Scientist: A helical glutamate stands out at this site, hydrogen-bonded to the backbone of our nanobody's CDR2 loop. It belongs to the target, a RelE/ParE family toxin from a Campylobacterota toxin-antitoxin system.

The target sequence is: MQIIRDEKYILKLQSILNFIAKDSFDRANQFKNNLDNQIDNLVNMPLKCRKSIYFSDENIRDLIFMGYVIPYKIDENRITIIGINKYKDSLF

The starting nanobody is: QLQLVESGGGLVQAGGSMRLSCAASGSISNYIMGWHRQAPGKQRELVAAIGNGGTYYDDSVKGRFTISRDNTKNTVYLQMNSLKVEDTAVYYCARFDQSSSIWDYWGQGTQVTVSS

Structure prediction before any mutation:
């Protein structure tokens, strides 16, 4: 099972990491490492997360991480990380 | 393997403009490319990035800097307008590897100095 990070996810993540890093470089690194670990673990249980509330495709699931929503799509031998956005119901 | 060479830096007065170039020794068309900067005594920070369908700009440069690329020349540009003394830094070009989720190739950097 292969993990593919979509360009939209990568660019939005870099924006989030830059924002965190202005306060703490260590926190930004921790955020990235912990998120990458949860994403990499999706290969073990790809249907573990709830169906996406943002996409109509039944093969799209939402990983929730620290107030962010990370939609991902499950295909035959591939998981595609589509994006990362602040969770609307938990806007702080 | 991949070599990135920055050019176009130098001394410029505040309010001025400058264009940086990053020449790649191979194809960059399928990669996210970025400009980072490091001011004296500070951590390196991502300034701007460009992929096939999008761009990113740090809030401190938004509206003043423009990243672009020419895939036929394997070159990335950073147009910097309305320069401020705070923009003084070494500017680095880098390639992002989507598989490993890291910036895997870096140039040697070009100095940009903005005088008041």
């Amino acid at each position: 099972m292969q993990i593919i990070r979509d360009e939209k996810y990568i660019l939005k993540l870099q924006s989030i990491l830059n924002f965190i890093a202005k306060d703490s470089f260590d926190r930004a690194n921790q955020f990235k490492n912990n998120l990458d670990n949860q994403i990499d673990n999706l290969v073990n249980m790809p249907l573990k997360c709830r169906k996406s509330i943002y996409f109509s495709d039944e093969n799209i699931r939402d990983l929730i991480f620290m107030g962010y929503v990370i939609p991902y799509k499950i295909d035959e031998n591939r998981i595609t990380i589509i994006g990362i956005n602040k969770y609307k119901d938990s806007l702080f | 393997q991949l070599q990135l060479v920055e050019s176009g830096g130098g001394l410029v007065q505040a309010g001025g403009s400058m264009r940086l170039s990053c020449a790649a020794s191979g194809s960059i068309s399928n990669y996210i490319m970025g400009w980072h900067r490091q001011a004296p005594g500070k951590q390196r920070e991502l300034v701007a990035a460009i992929g096939n369908g999008g761009t990113y700009y740090d809030d401190s440069v938004k509206g003043r800097f423009t990243i672009s690329r020419d895939n036929t020349k394997n070159t990335v540009y950073l147009q910097m307008n309305s320069l401020k003394v705070e923009d003084t830094a070494v500017y680095y070009c880098a390639r992002f590897d989507q598989s490993s989720s890291i910036w895997d190739y870096w140039g040697q950097g070009t100095q940009v100095t903005v005088s008041s």

How do we compare designs?

Colleague: Each is judged against the reference, the best design so far. All structures and outcomes here come from computation, not measurement. Numbering runs sequentially along each chain, without an antibody scheme, and mutations are always in the nanobody.

Scientist: What does Ile32Lys do in CDR1?

Colleague: It is predicted to weaken binding greatly. The isoleucine rests against the target's Glu7, Ile10 and Leu11, whereas lysine yields no reliable model of the complex. A charge probably sits badly on this largely hydrophobic patch.

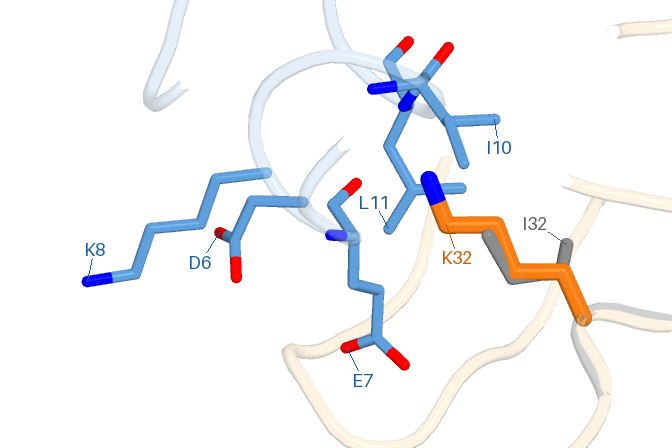
Ile32Lys overlaid on the reference pose, with the old side chain gray, the new one orange, and target residues including Glu7, Ile10 and Leu11 blue. Throughout, dashed lines are the polar contacts of just the one model drawn; some don't hold up in repeat predictions, and the text doesn't count them.

Scientist: And Ile32Val?

Colleague: Predicted binding is stronger, and this becomes the reference. Valine, one carbon smaller, still meets the target's Glu7 and Ile10 but gives up Leu11. The nanobody's Gln98 gains backbone hydrogen bonding with target Arg5, and its Asn52 settles against Glu7, although its Gly54 loses a bond to that glutamate. A smaller hydrophobic group may let the loops seat better.

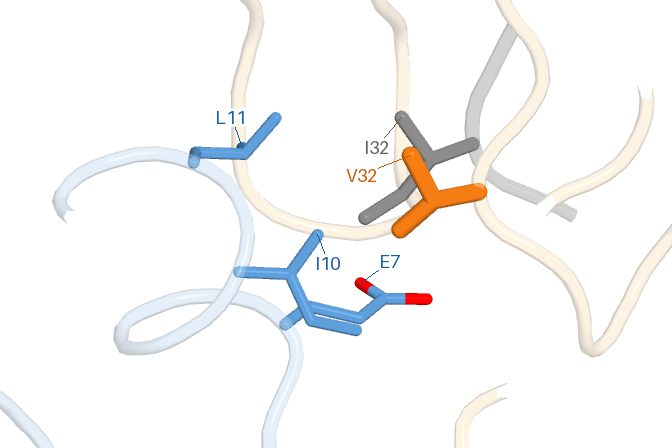
Ile32Val beside target Glu7, Ile10 and Leu11.

Scientist: What about Gly51Asn in CDR2?

Colleague: It is expected to reduce affinity sharply. The glycine only grazes target Glu7, yet asparagine leaves the nanobody without a dependable placement. There may be little room for a side chain here.

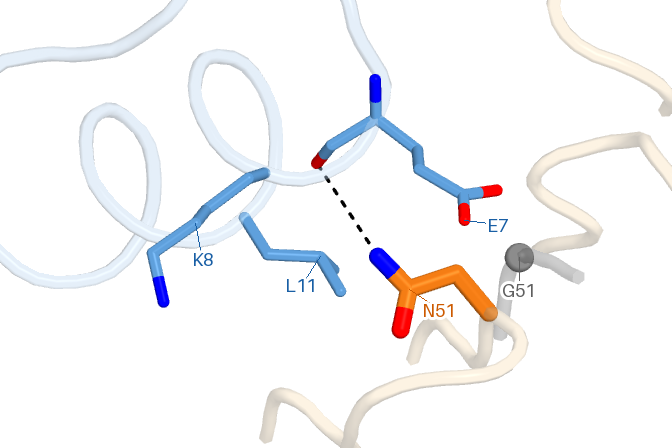
Gly51Asn near target Glu7, Lys8 and Leu11.

Scientist: How does Val32Tyr/Ser101Tyr fare, changing CDR1 and CDR3 together?

Colleague: It underperforms badly in silico. In the reference, Val32 lies against target Glu7 and Ile10, while Ser101 touches target Arg5 and hydrogen-bonds to Lys32 and Asp36. No credible complex emerges with the tyrosines. Either ring could crowd the interface, but this design cannot separate their effects.

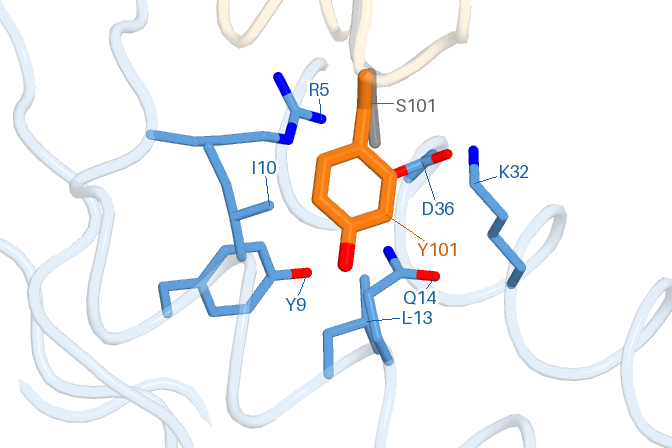
Ser101Tyr overlaid on the reference pose, near target Arg5, Lys32 and Asp36.

Scientist: What happens with Thr55Arg in CDR2?

Colleague: It is expected to enhance affinity, so it is carried forward. Both side chains only brush target Leu11. The nanobody's Gly54 regains its backbone bond to target Glu7, while its Asn52 loses packing there and its Gln98 loses a backbone bond to target Arg5. These contacts do not clearly explain the gain.

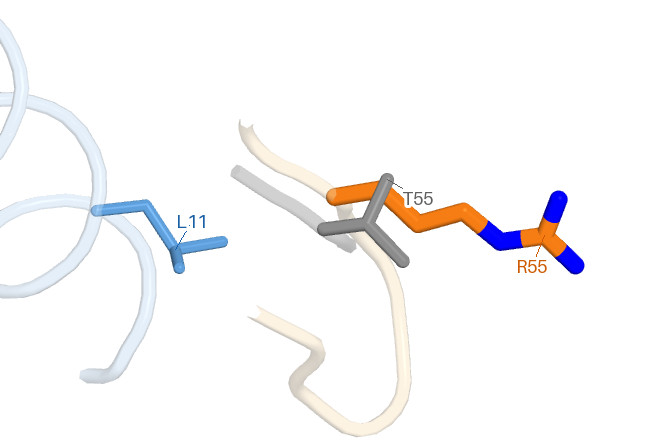
Thr55Arg beside target Leu11.

Scientist: And Ser101Tyr by itself?

Colleague: Predicted binding is far weaker. The serine nestles against target Arg5, bonding to Asp36 through its hydroxyl and to Lys32 through its backbone. Tyrosine gives no trustworthy pose. It also carries a hydroxyl, but on a ring that is probably too large for this spot.

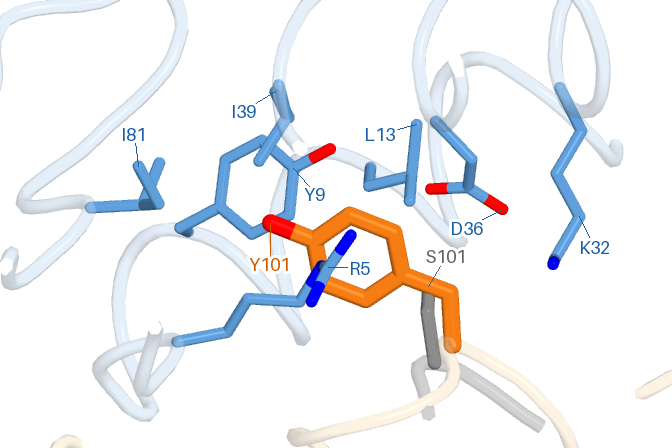
Ser101Tyr laid onto the reference pose, among target Arg5, Tyr9, Lys32 and Asp36.

Scientist: What comes of Gly53Arg/Ile102Asp, in CDR2 and CDR3?

Colleague: The pair is predicted to strengthen binding and joins the reference. Arg53 keeps the glycine's backbone bond to target Glu7, leans against that residue and forms a salt bridge with target Asp6. Asp102, like the isoleucine, scarcely reaches target Lys32, though their opposite charges could attract. The nanobody's Gln98 also gains packing and backbone bonding with target Arg5. Neither mutation can be credited alone.

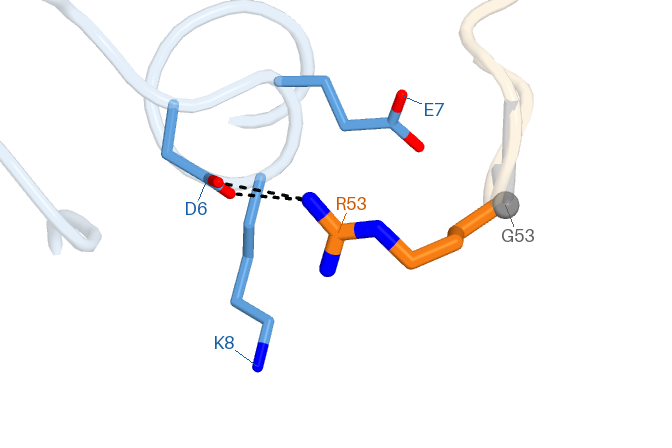
Gly53Arg with target Asp6, Glu7 and Lys8.

Scientist: How about Tyr56Lys in CDR2?

Colleague: That is expected to hurt considerably. The tyrosine lies along the target helix at Gln14, Ser15 and Asn18, and hydrogen-bonds to Asn18. With lysine, the binding mode is unresolved. A flexible, charged chain probably cannot replace a broad ring tipped with a hydroxyl.

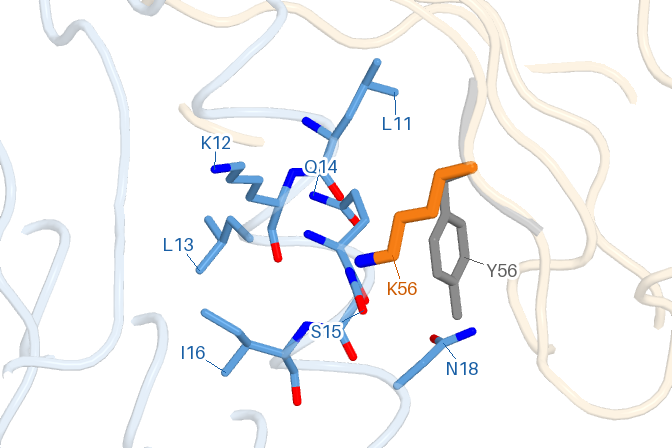
Tyr56Lys overlaid on the reference pose, along target Gln14, Ser15 and Asn18.

Scientist: What does Asp102Tyr do in CDR3?

Colleague: It is predicted to weaken binding severely. The aspartate makes only marginal contact with target Lys32, and tyrosine produces no reliable complex, so the contacts explain little. Isoleucine is accommodated here in earlier designs, which suggests trouble with the ring beyond any loss of charge.

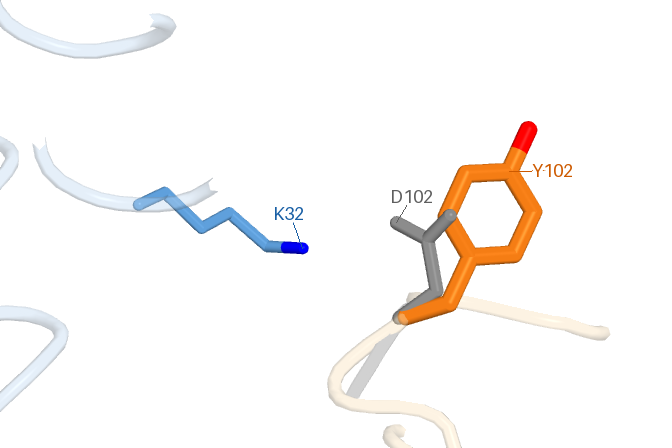
Asp102Tyr laid onto the reference pose, beside target Lys32.

Scientist: And Gly54Pro in CDR2?

Colleague: It underperforms in silico. Proline presses against target Glu7 and Leu11, but the glycine's backbone bond to Glu7 disappears, as fits a residue with no amide hydrogen. Next door, the nanobody's Arg53 loses its salt bridge to target Asp6 and its hold on Glu7. The new packing apparently cannot make up for a disturbed loop.

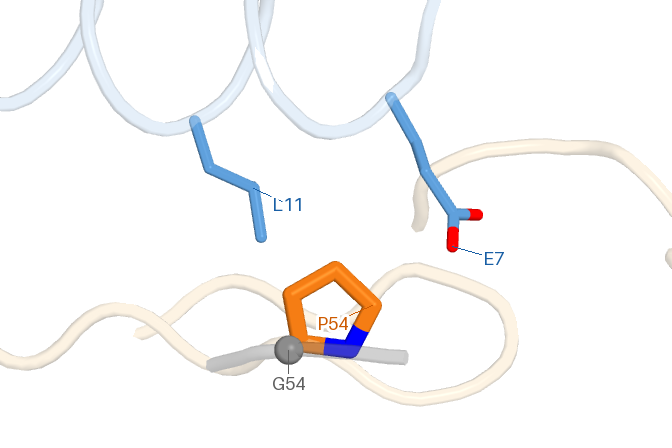
Gly54Pro beside target Glu7 and Leu11.

Scientist: What about Gly54Asp?

Colleague: Predicted binding is much weaker. Where glycine offers its backbone to target Glu7, aspartate gives no convincing pose. It may repel the glutamate, and together with the proline result it suggests that this turn needs glycine's small size or flexibility.

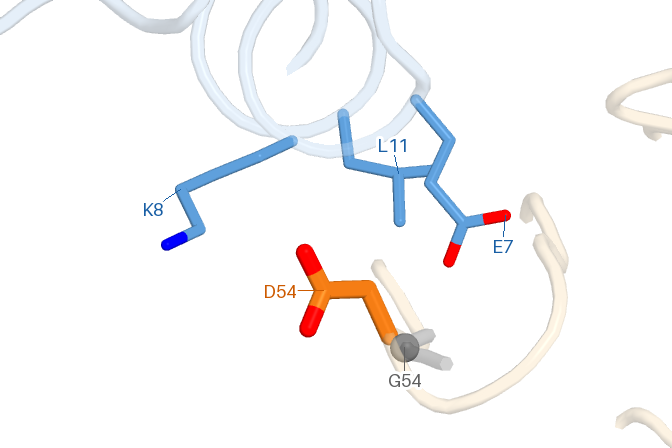
Gly54Asp overlaid on the reference pose, near target Glu7, Lys8 and Leu11.

Scientist: How does Gly51Asn behave in the current reference?

Colleague: Again it is expected to hurt greatly. The glycine now skims both Glu7 and Leu11 of the target, and the asparagine design still cannot be placed with confidence. The arginines added to the loop do not appear to relieve the constraint.

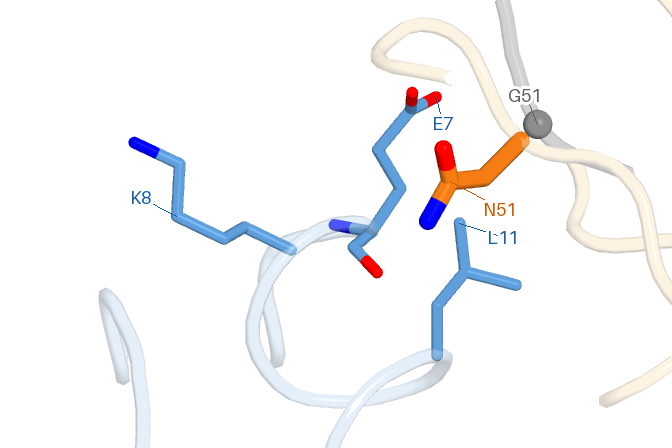
Gly51Asn with target Glu7, Lys8 and Leu11.

Scientist: What is the result for Arg53Tyr/Ser101Tyr?

Colleague: The combination is expected to reduce affinity steeply. The reference uses Arg53 to engage target Asp6 and Glu7, and Ser101 to bond with target Arg5, Lys32 and Asp36. This design has no dependable pose. Ser101Tyr alone could account for that, so Arg53Tyr remains unjudged.

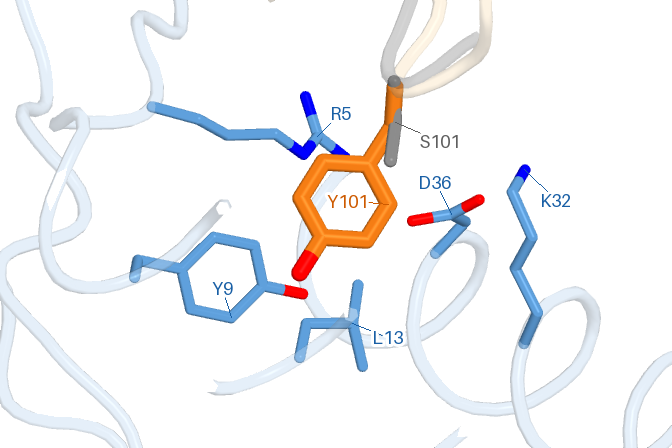
Ser101Tyr overlaid on the reference pose, facing target Arg5, Lys32 and Asp36.

Scientist: And Gly51Lys/Trp103Tyr, in CDR2 and CDR3?

Colleague: It underperforms by a wide margin in silico. Lysine replaces a glycine at the edge of target Glu7 and Leu11, while tyrosine shrinks the ring that rests on target Gln14. No clear binding mode remains. Crowding at position 51 would fit the asparagine results, but either mutation could contribute.

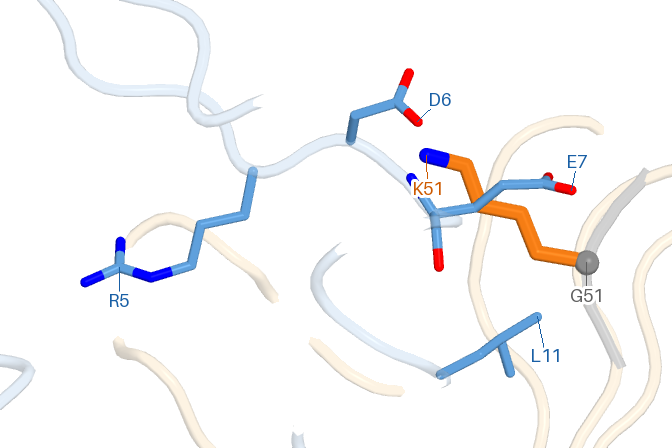
Gly51Lys laid onto the reference pose, near target Arg5, Asp6, Glu7 and Leu11.

Scientist: What does Gln98Glu do in CDR3?

Colleague: Predicted binding is far weaker. The glutamine lies against Ile4 and Arg5 on a target strand, bonding to the Arg5 backbone through both its own backbone and its side chain. Glutamate gives no credible complex despite its similar shape. It lacks the side-chain amide that can donate a hydrogen bond, and its charge may be costly to bury.

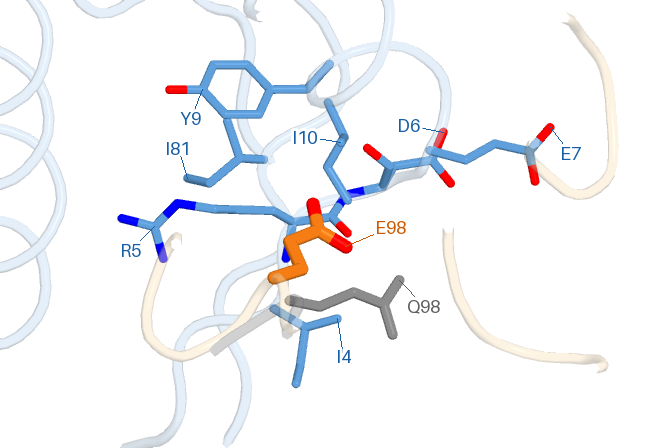
Gln98Glu overlaid on the reference pose, with target Ile4, Arg5 and Ile10.

Scientist: How about Gly51Ala/Ser101Ala?

Colleague: These are predicted to weaken binding drastically, leaving the pose uncertain. Ala51 adds a methyl group near target Glu7 and Leu11, while Ala101 removes the hydroxyl that bonds to target Arg5 and Asp36. Crowding, lost hydrogen bonds or both could be responsible.

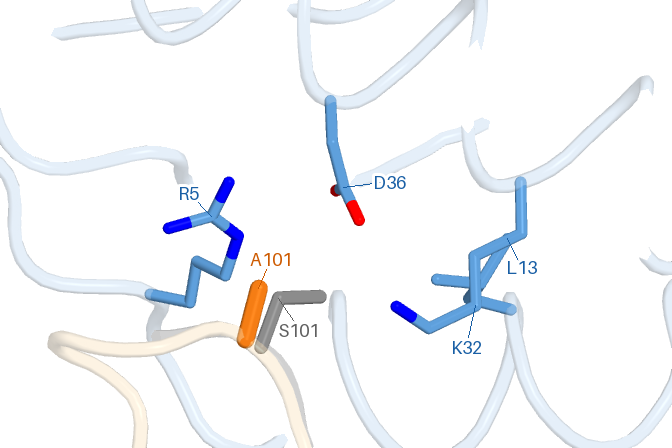
Ser101Ala laid onto the reference pose, beside target Arg5, Lys32 and Asp36.

Scientist: And Arg53Asn?

Colleague: Predicted binding is essentially unchanged, and the reference keeps arginine. Asparagine retains the backbone bond to target Glu7 but loses the packing there and the salt bridge to Asp6. Those side-chain contacts therefore seem dispensable, a reason not to attribute the earlier paired gain to the salt bridge.

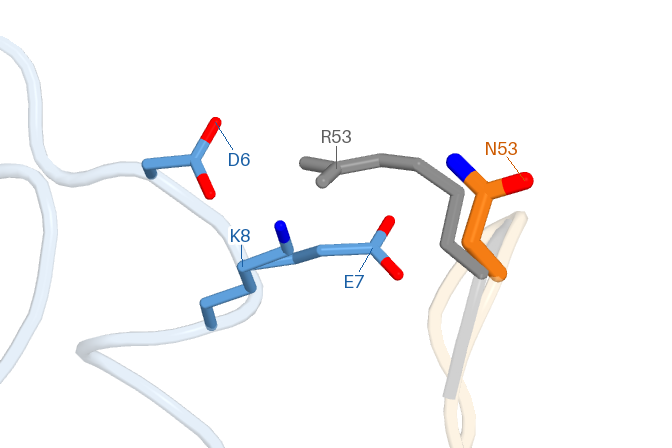
Arg53Asn near target Asp6, Glu7 and Lys8.

Scientist: Which design is best overall?

Colleague: The one carrying Ile32Val/Gly53Arg/Thr55Arg/Ile102Asp. Its predicted binding is far stronger than the starting nanobody's, with moderate confidence in the modelled interface.

Its sequence is: QLQLVESGGGLVQAGGSMRLSCAASGSISNYVMGWHRQAPGKQRELVAAIGNRGRYYDDSVKGRFTISRDNTKNTVYLQMNSLKVEDTAVYYCARFDQSSSDWDYWGQGTQVTVSS

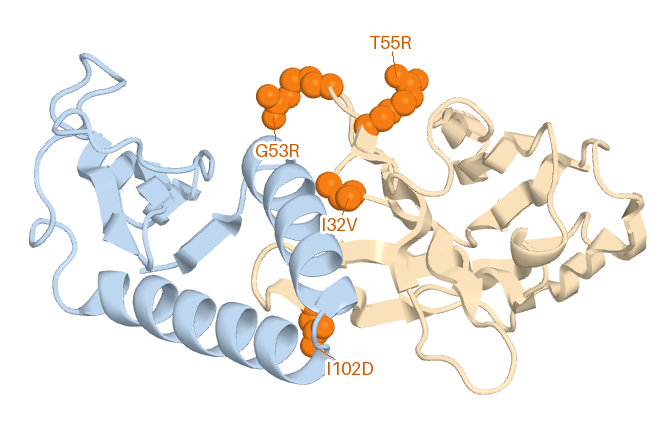
The whole complex, with the target pale blue, the nanobody pale orange and the Ile32Val/Gly53Arg/Thr55Arg/Ile102Asp side chains as orange spheres.

Scientist: So what does this target want from a binder?

Colleague: Around target Glu7, the predictions favor a compact hydrophobic side chain at nanobody position 32 and a CDR2 backbone free to hydrogen-bond from positions 52 to 54, with glycine at 51 and 54. Position 53 accepts arginine or asparagine, and 55 prefers arginine to threonine for unclear reasons.

Along the helix, they favor the nanobody's aromatic Tyr56 against target Gln14, Ser15 and Asn18. The model also sets the nanobody's Phe96 on target Ile10, its Leu46 and Trp103 on Gln14, its Gln43 on Phe25, and its Asp58 in a salt bridge with Lys22, though none of these is varied alone.

In CDR3, they favor the Gln98 amide against the target's strand and the small, polar Ser101 beside target Arg5 and Asp36. The mutations to avoid are lysine at nanobody positions 32 or 56, replacement of glycine at 51 or 54, glutamate at 98, and bulky tyrosine at 101 or 102.